Side-chain swaps in a nanobody against a HEAT repeat protein

The target is a HEAT repeat domain-containing protein from Azospirillum argentinense, or possibly one domain of it.

Target sequence: METLIRLLQTDLSAEDAAEVPAVIKDVSQDNERTAAAAVRLRGMLSKLGKPAHDVAIKVISDIASATAKKFLGL

The site spans two mostly helical stretches of the target, Thr3 to Ala17 and Lys50 to Ile63, which mix nonpolar, polar and charged side chains.

Starting nanobody: EVQLVESGGGLVQPGGSLRLSCAASGSTSGIFVMAWYRQAPGKGRELVAGILDTGYTFYADSVKGRFTISRDNAKNTLYLQMNSLRPEDTAVYYCAFIKITPDSLSRPTYWGQGTLVTVSS

All structures and outcomes here are computed predictions, untested by experiment. Numbering runs sequentially along each chain and follows no antibody scheme. Every swap is in the binder, whose binding loops are CDR1, CDR2 and CDR3, and target residues are marked as such. Each step is compared with the parent, the best design so far.

What does Thr109→Ser in CDR3 do to the starting design, which has no reliable placement on the target?

Prediction: The swap is expected to be harmful. The variant also lacks a reliable placement, so contacts cannot explain why.

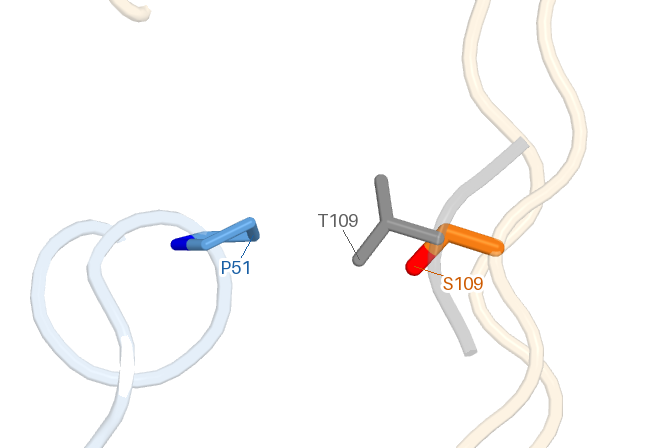
Thr109→Ser is shown near target Pro51, with the old side chain gray, the new one orange and target residues blue. Only one of the repeated predictions is pictured each time, with dashes for its possible hydrogen bonds; some don't hold up in repeat predictions, and the text doesn't count them.

How does Tyr56→Leu/Leu105→Ser fare, changing CDR2 and CDR3 residues with no established contacts?

Prediction: This is a poorer predicted binder. Both side chains shrink, and the binding position remains uncertain.

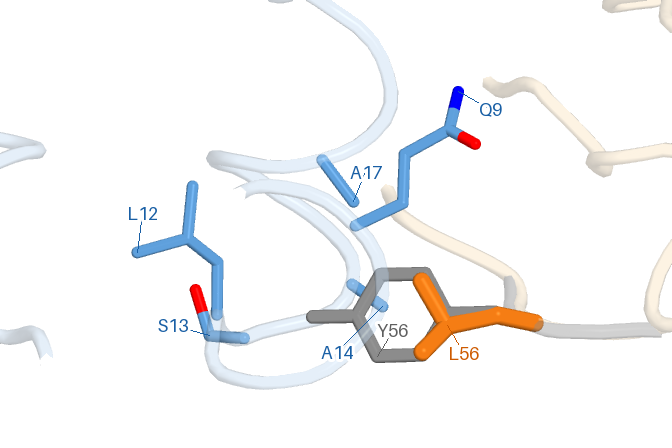
Tyr56→Leu appears near target Gln9, Leu12 and Ala17, with the old binder laid onto the new pose.

What about Ile98→Thr/Leu105→Lys, which makes two CDR3 residues without known partners more polar?

Prediction: The pair is predicted to be damaging. No trustworthy interface emerges to suggest a cause.

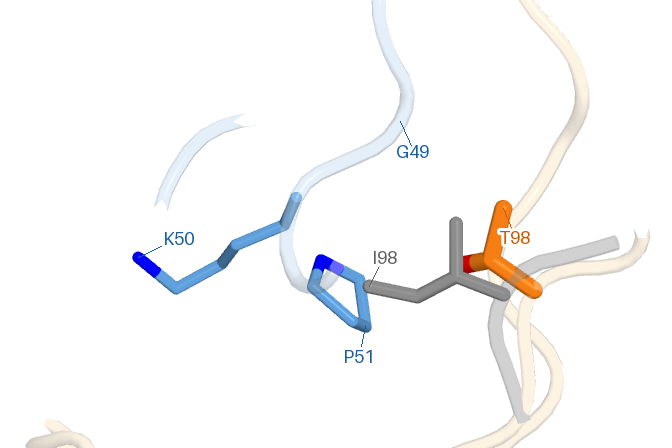
Ile98→Thr appears near target Gly49, Lys50 and Pro51, with the old binder laid onto the new pose.

What follows from Ile31→Ser/Val33→Met/Pro102→Glu, at CDR1 and CDR3 positions whose contacts are likewise undefined?

Prediction: The variant is predicted to bind more weakly. Its placement is again unsettled.

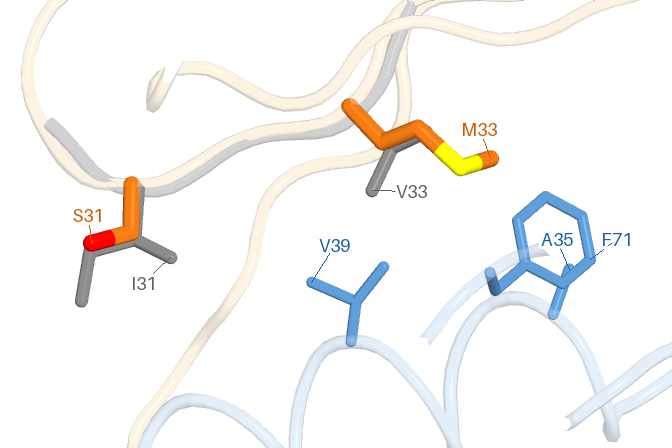
Val33→Met/Ile31→Ser appears near target Ala35, Val39 and Phe71, with the old binder laid onto the new pose.

What comes of Phe58→Asn/Arg107→Leu, which removes a CDR2 ring and a CDR3 charge, neither with a known partner?

Prediction: The combination is predicted to be harmful. There is still no dependable interface to interpret, and the starting design stays the parent.

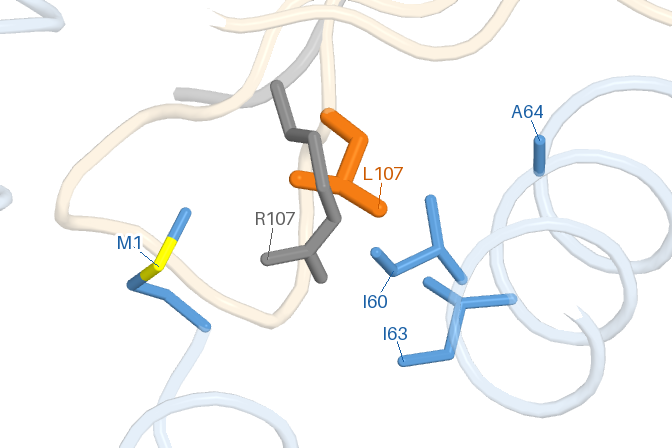
Arg107→Leu appears near target Met1, Ile60, Ile63 and Ala64, with the old binder laid onto the new pose.

How does Thr54→Val/Ala96→Leu fare, adding nonpolar character at CDR2 and CDR3 positions with no defined partners?

Prediction: This is a far better predicted binder and becomes the parent. It now has a definite placement, with Leu96 against target Pro51, while Val54 makes no lasting target contact. Leucine plausibly reaches a proline ring that alanine cannot, though neither swap is tested alone.

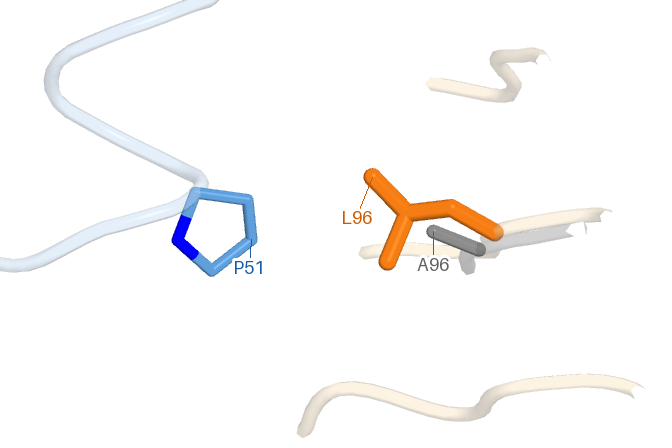
Ala96→Leu is shown beside target Pro51.

What does Thr109→Ser do in this parent, where Thr109 rests against target Pro51?

Prediction: This time the swap is predicted to be helpful, and it is carried forward. Ser109 meets the same proline, so the contacts do not explain the gain. The same swap is unfavorable in the starting design, which shows how much its effect depends on the surrounding sequence.

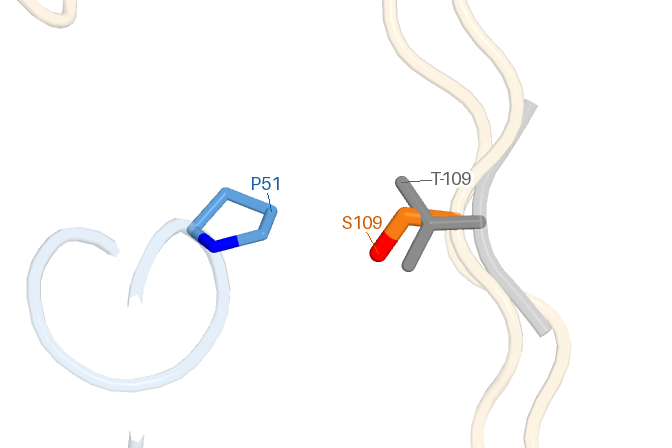
Thr109→Ser is shown beside target Pro51.

What happens with Ile31→Pro/Val33→Ile/Asp103→Arg? In CDR1, Ile31 touches target Thr3 and Val33 touches target Val55, while Asp103 in CDR3 has no consistent partner.

Prediction: The variant is predicted to bind more weakly. Pro31 grazes target Arg6, Ile33 reaches target Thr3, Leu7 and Val55, and Arg103 hydrogen-bonds to the target backbone at Gln9 and Leu12. Tyr56 picks up target Met1 but loses its hydrogen bond to target Asp62, a loss that may outweigh the added contacts.

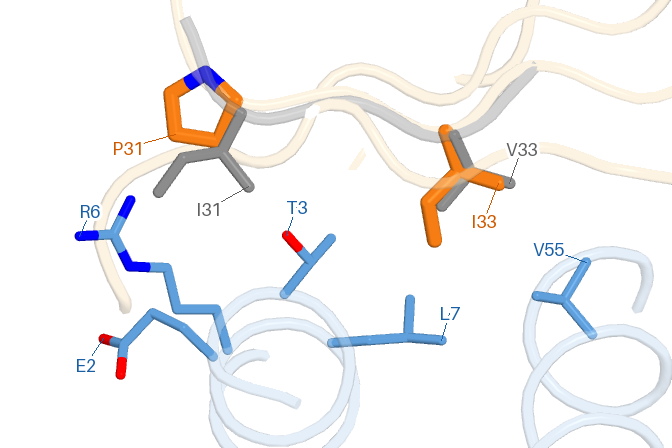
Val33→Ile/Ile31→Pro appears with target Thr3, Arg6, Leu7 and Val55.

What is the effect of Leu96→Ile, at a CDR3 residue lying against target Pro51?

Prediction: The swap is predicted to be very damaging. Ile96 still meets the proline and framework Leu47 gains target Val55, but Arg107 loses its salt bridge to target Asp11. Isoleucine branches closer to the backbone than leucine, which may shift how the binder sits.

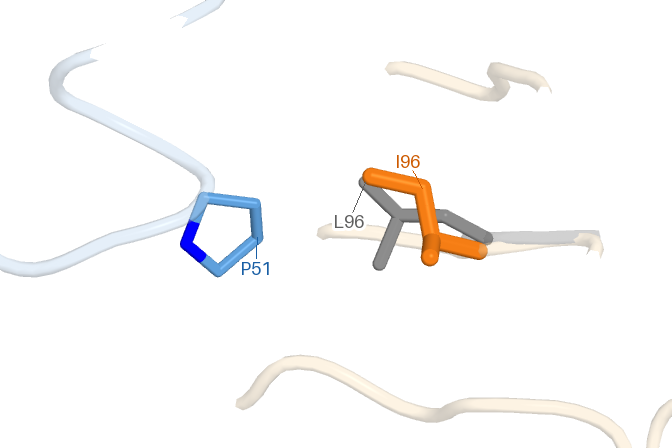
Leu96→Ile is shown beside target Pro51.

How does Tyr56→Phe fare in CDR2, where the tyrosine lies on target Val59 and hydrogen-bonds to target Asp62?

Prediction: This is a far poorer predicted binder. Phe56 contacts target Val59, Asp62 and Ile63, but it has no hydroxyl to offer the aspartate, which probably accounts for much of the cost. The backbone hydrogen bond from Tyr59 to target Lys58 also disappears, as does the close approach of Lys64 to that like charge.

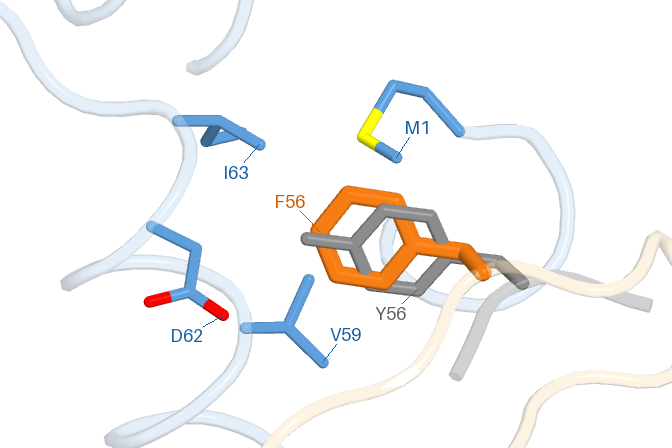
Tyr56→Phe appears with target Met1, Val59, Asp62 and Ile63.

What about Ile31→Pro/Arg107→Ser/Pro108→Thr? Ile31 touches target Thr3. In CDR3, Arg107 lies against target Thr10 and Ala52 and forms a salt bridge with target Asp11, while Pro108 has no regular partner.

Prediction: The variant is predicted to bind more tightly and becomes the parent. Pro31 rests on target Arg6, Ser107 hydrogen-bonds to target Thr10, and Thr108 makes no lasting contact. Leu105 gains a backbone-to-backbone hydrogen bond with target Asp11 and contact with target Ala17, while Ser109 eases away from target Pro51. A smaller residue at 107 and the removal of a rigid proline may let CDR3 settle along the target's loop, but no swap can be credited alone.

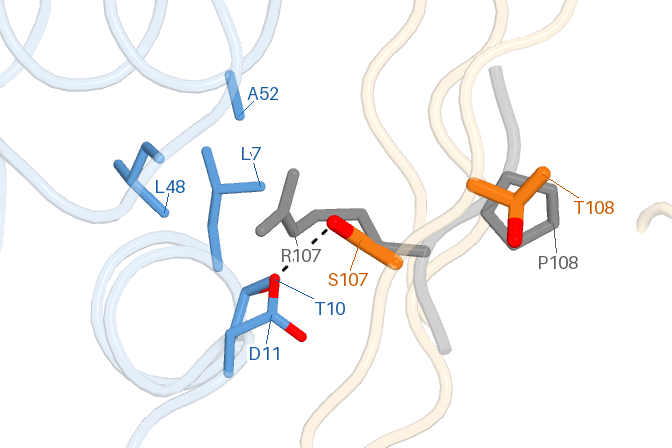
Arg107→Ser/Pro108→Thr appears with target Leu7, Thr10, Asp11 and Ala52.

What does Thr101→Asn do, at a CDR3 position with no persistent target contact?

Prediction: The swap is predicted to be harmless, with about the same result as the parent, which is retained. Asn101 finds no partner either, so exchanging these polar residues probably matters little to the interface.

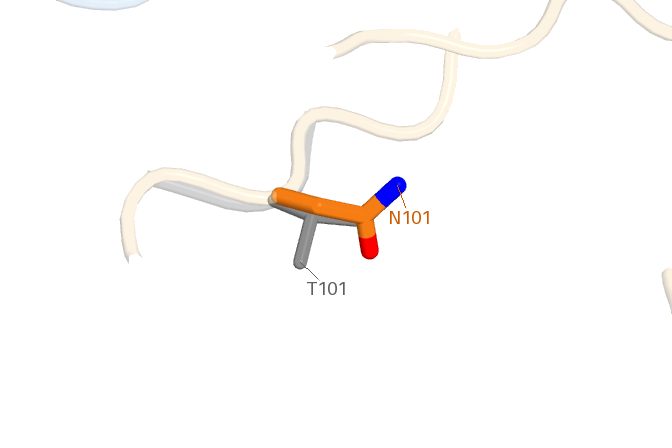
Thr101→Asn is shown with no target residue close enough to draw.

What follows from Phe58→Gly/Ile100→Leu/Ser109→Phe? Phe58 in CDR2 covers target Val55, Lys58 and Val59. In CDR3, Ile100 lies on target Arg6 and Leu7, and Ser109 just brushes target Pro51.

Prediction: Binding is predicted to be much weaker, and the binder loses its definite placement. Glycine leaves nothing to cover the two valines, a plausible cause, although the other swaps may contribute.

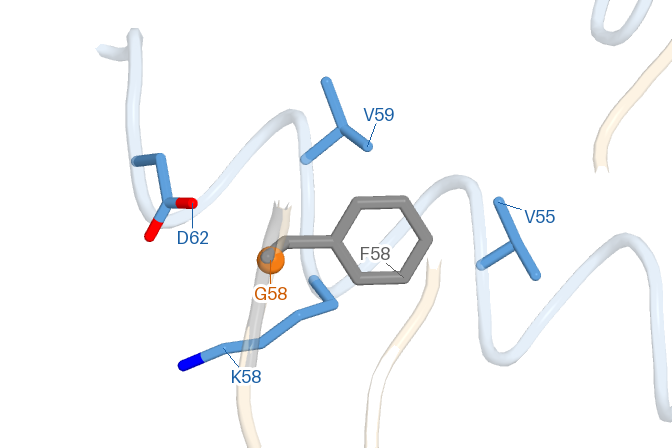
Phe58→Gly appears near target Val55, Lys58 and Val59, with the variant laid onto the earlier design's pose.

How does Asp53→His/Tyr56→Leu/Leu105→Val fare? Asp53 in CDR2 hydrogen-bonds to target Thr3, Tyr56 engages target Val59 and Asp62, and Leu105 meets the target's Asp11 backbone and Ala17.

Prediction: The set is predicted to be highly damaging, and no reliable placement remains. Leucine, like phenylalanine, cannot supply the hydrogen bond at position 56, though that loss cannot be separated from the other changes.

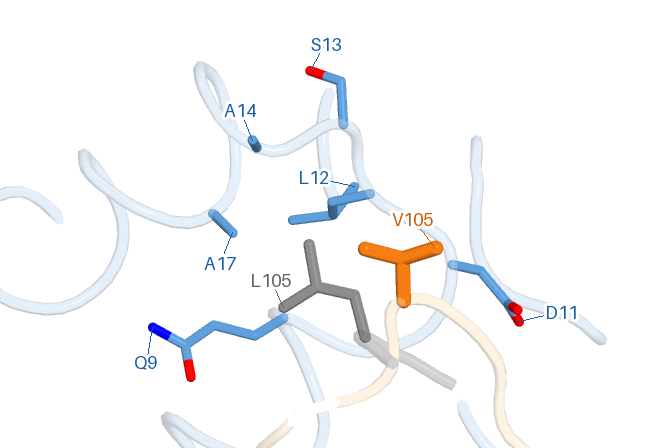
Leu105→Val appears with target Asp11, Leu12, Ala14 and Ala17.

What comes of Asp53→Phe/Leu105→Ile, replacing the aspartate bonded to target Thr3 and the leucine beside target Asp11 and Ala17?

Prediction: This is a much poorer predicted binder. Phe53 touches target Thr3 without a hydrogen bond, and Ile105 only skims target Thr10 and Asp11. Ser107 trades its bond to target Thr10 for a backbone bond to target Asp11, and Pro102 leaves target Arg6. Either the lost polar contact at 53 or a displaced CDR3 could be responsible.

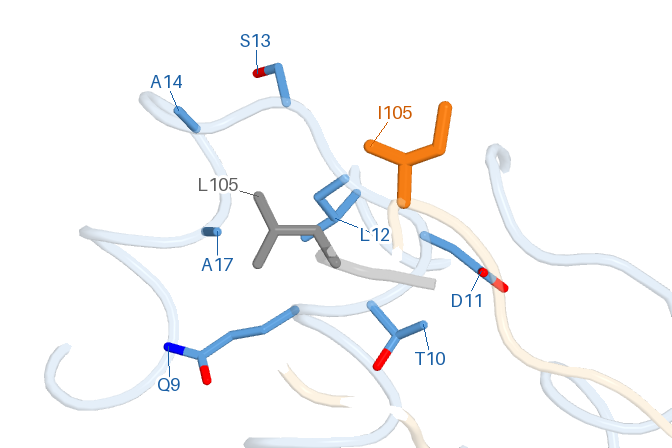
Leu105→Ile appears with target Thr10, Asp11, Leu12 and Ala17.

What happens with Phe58→Asn/Ser107→Ala, where the ring covers target Val55, Lys58 and Val59 and the serine bonds to target Thr10?

Prediction: The pair is predicted to be very harmful, leaving the binding position uncertain. Asparagine is likely a poor match for the valines, and alanine lacks serine's hydroxyl, so both may contribute.

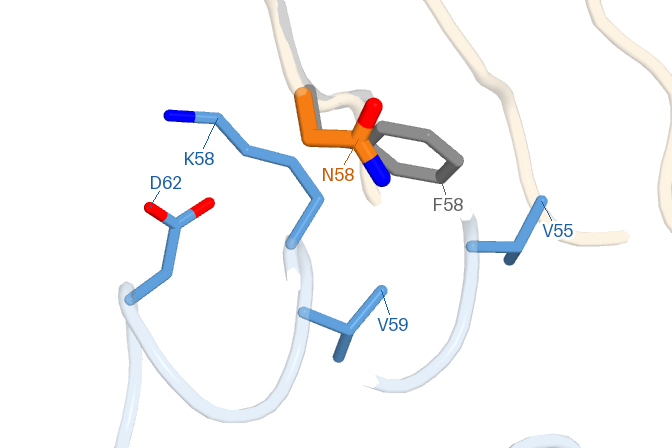
Phe58→Asn appears near target Val55, Lys58 and Val59, with the variant laid onto the earlier design's pose.

What about Phe58→His/Tyr59→His/Pro102→Phe? Phe58 covers that same patch, its CDR2 neighbor Tyr59 bonds through its backbone to target Lys58, and Pro102 in CDR3 rests on target Arg6.

Prediction: The variant is predicted to bind far more weakly and has no dependable placement. Histidine keeps a ring at 58 but may be too small and polar for the patch. Its share of the loss is unknown.

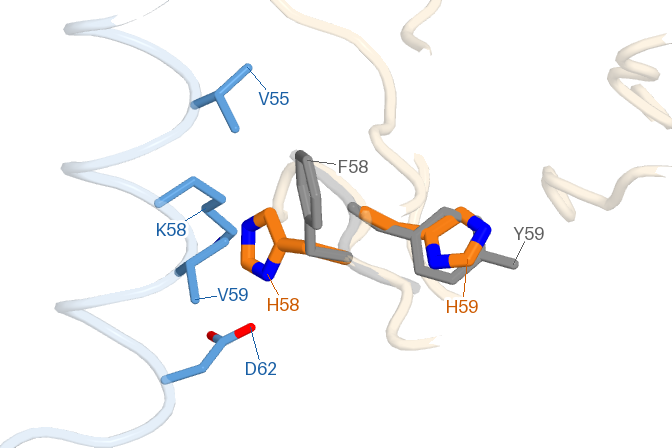
Phe58→His/Tyr59→His appears near target Val55, Lys58, Val59 and Asp62, with the variant laid onto the earlier design's pose.

What is the effect of Tyr56→Arg/Ile98→Val, where Tyr56 engages target Val59 and Asp62 and Ile98 in CDR3 lies against target Pro51?

Prediction: These swaps are predicted to be strongly damaging. Despite its positive charge, Arg56 only grazes target Asp62, along with target Val59 and Ile63, and Val98 just reaches target Leu7. Ser107 loses its bond to target Thr10, and framework Trp111 leaves target Pro51. A flexible arginine and a shorter valine may together loosen the fit.

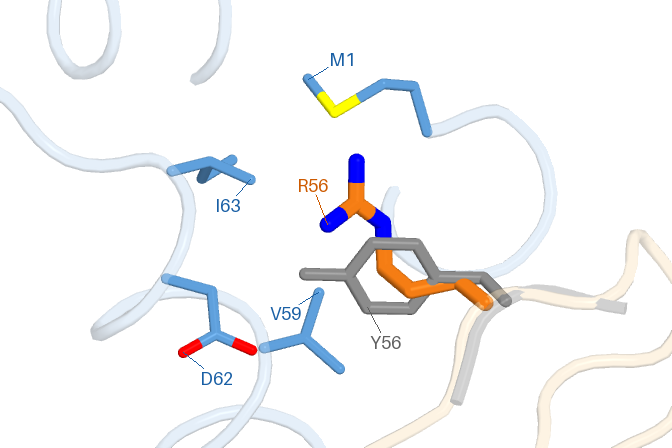
Tyr56→Arg appears with target Met1, Val59, Asp62 and Ile63.

The best design overall carries Ile31→Pro/Thr54→Val/Ala96→Leu/Arg107→Ser/Pro108→Thr/Thr109→Ser. It is a far better predicted binder than the start, with a confidently modelled interface.

Final nanobody: EVQLVESGGGLVQPGGSLRLSCAASGSTSGPFVMAWYRQAPGKGRELVAGILDVGYTFYADSVKGRFTISRDNAKNTLYLQMNSLRPEDTAVYYCLFIKITPDSLSSTSYWGQGTLVTVSS

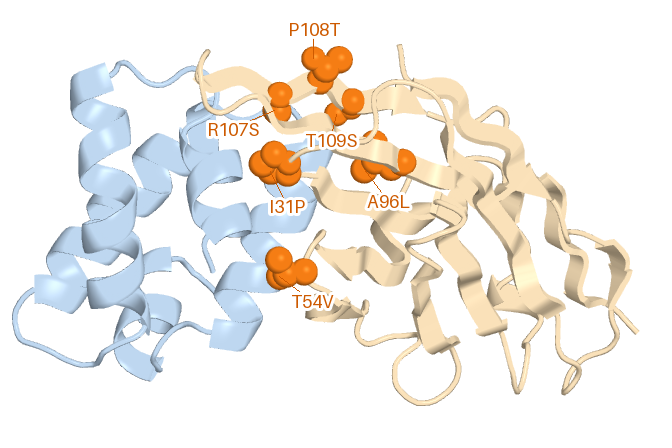
The final complex is shown with the target pale blue, the binder pale orange and the side chains that differ from the start as orange spheres.

What does this target want from a binder? The predictions favor nonpolar side chains around target Pro51, supplied by Leu96, Ile98 and Trp111, with leucine clearly preferred to isoleucine at 96. Further along that helix, they favor Phe58 over target Val55 and Val59, and a tyrosine at 56 whose hydroxyl reaches target Asp62. The framework adds polar contacts, from Tyr37 to target Asp54 and from Asp61 to target Lys58.

On the other stretch, the favored design sets Pro31, Ile100 and Pro102 against target Arg6 and bonds Asp53 to target Thr3. A small polar Ser107 and the backbone of Leu105 hold the target's loop at Thr10 and Asp11. The predictions argue against removing the hydroxyl at 56 and, on the evidence of combined swaps only, against small or polar residues at 58 and valine or isoleucine at 105.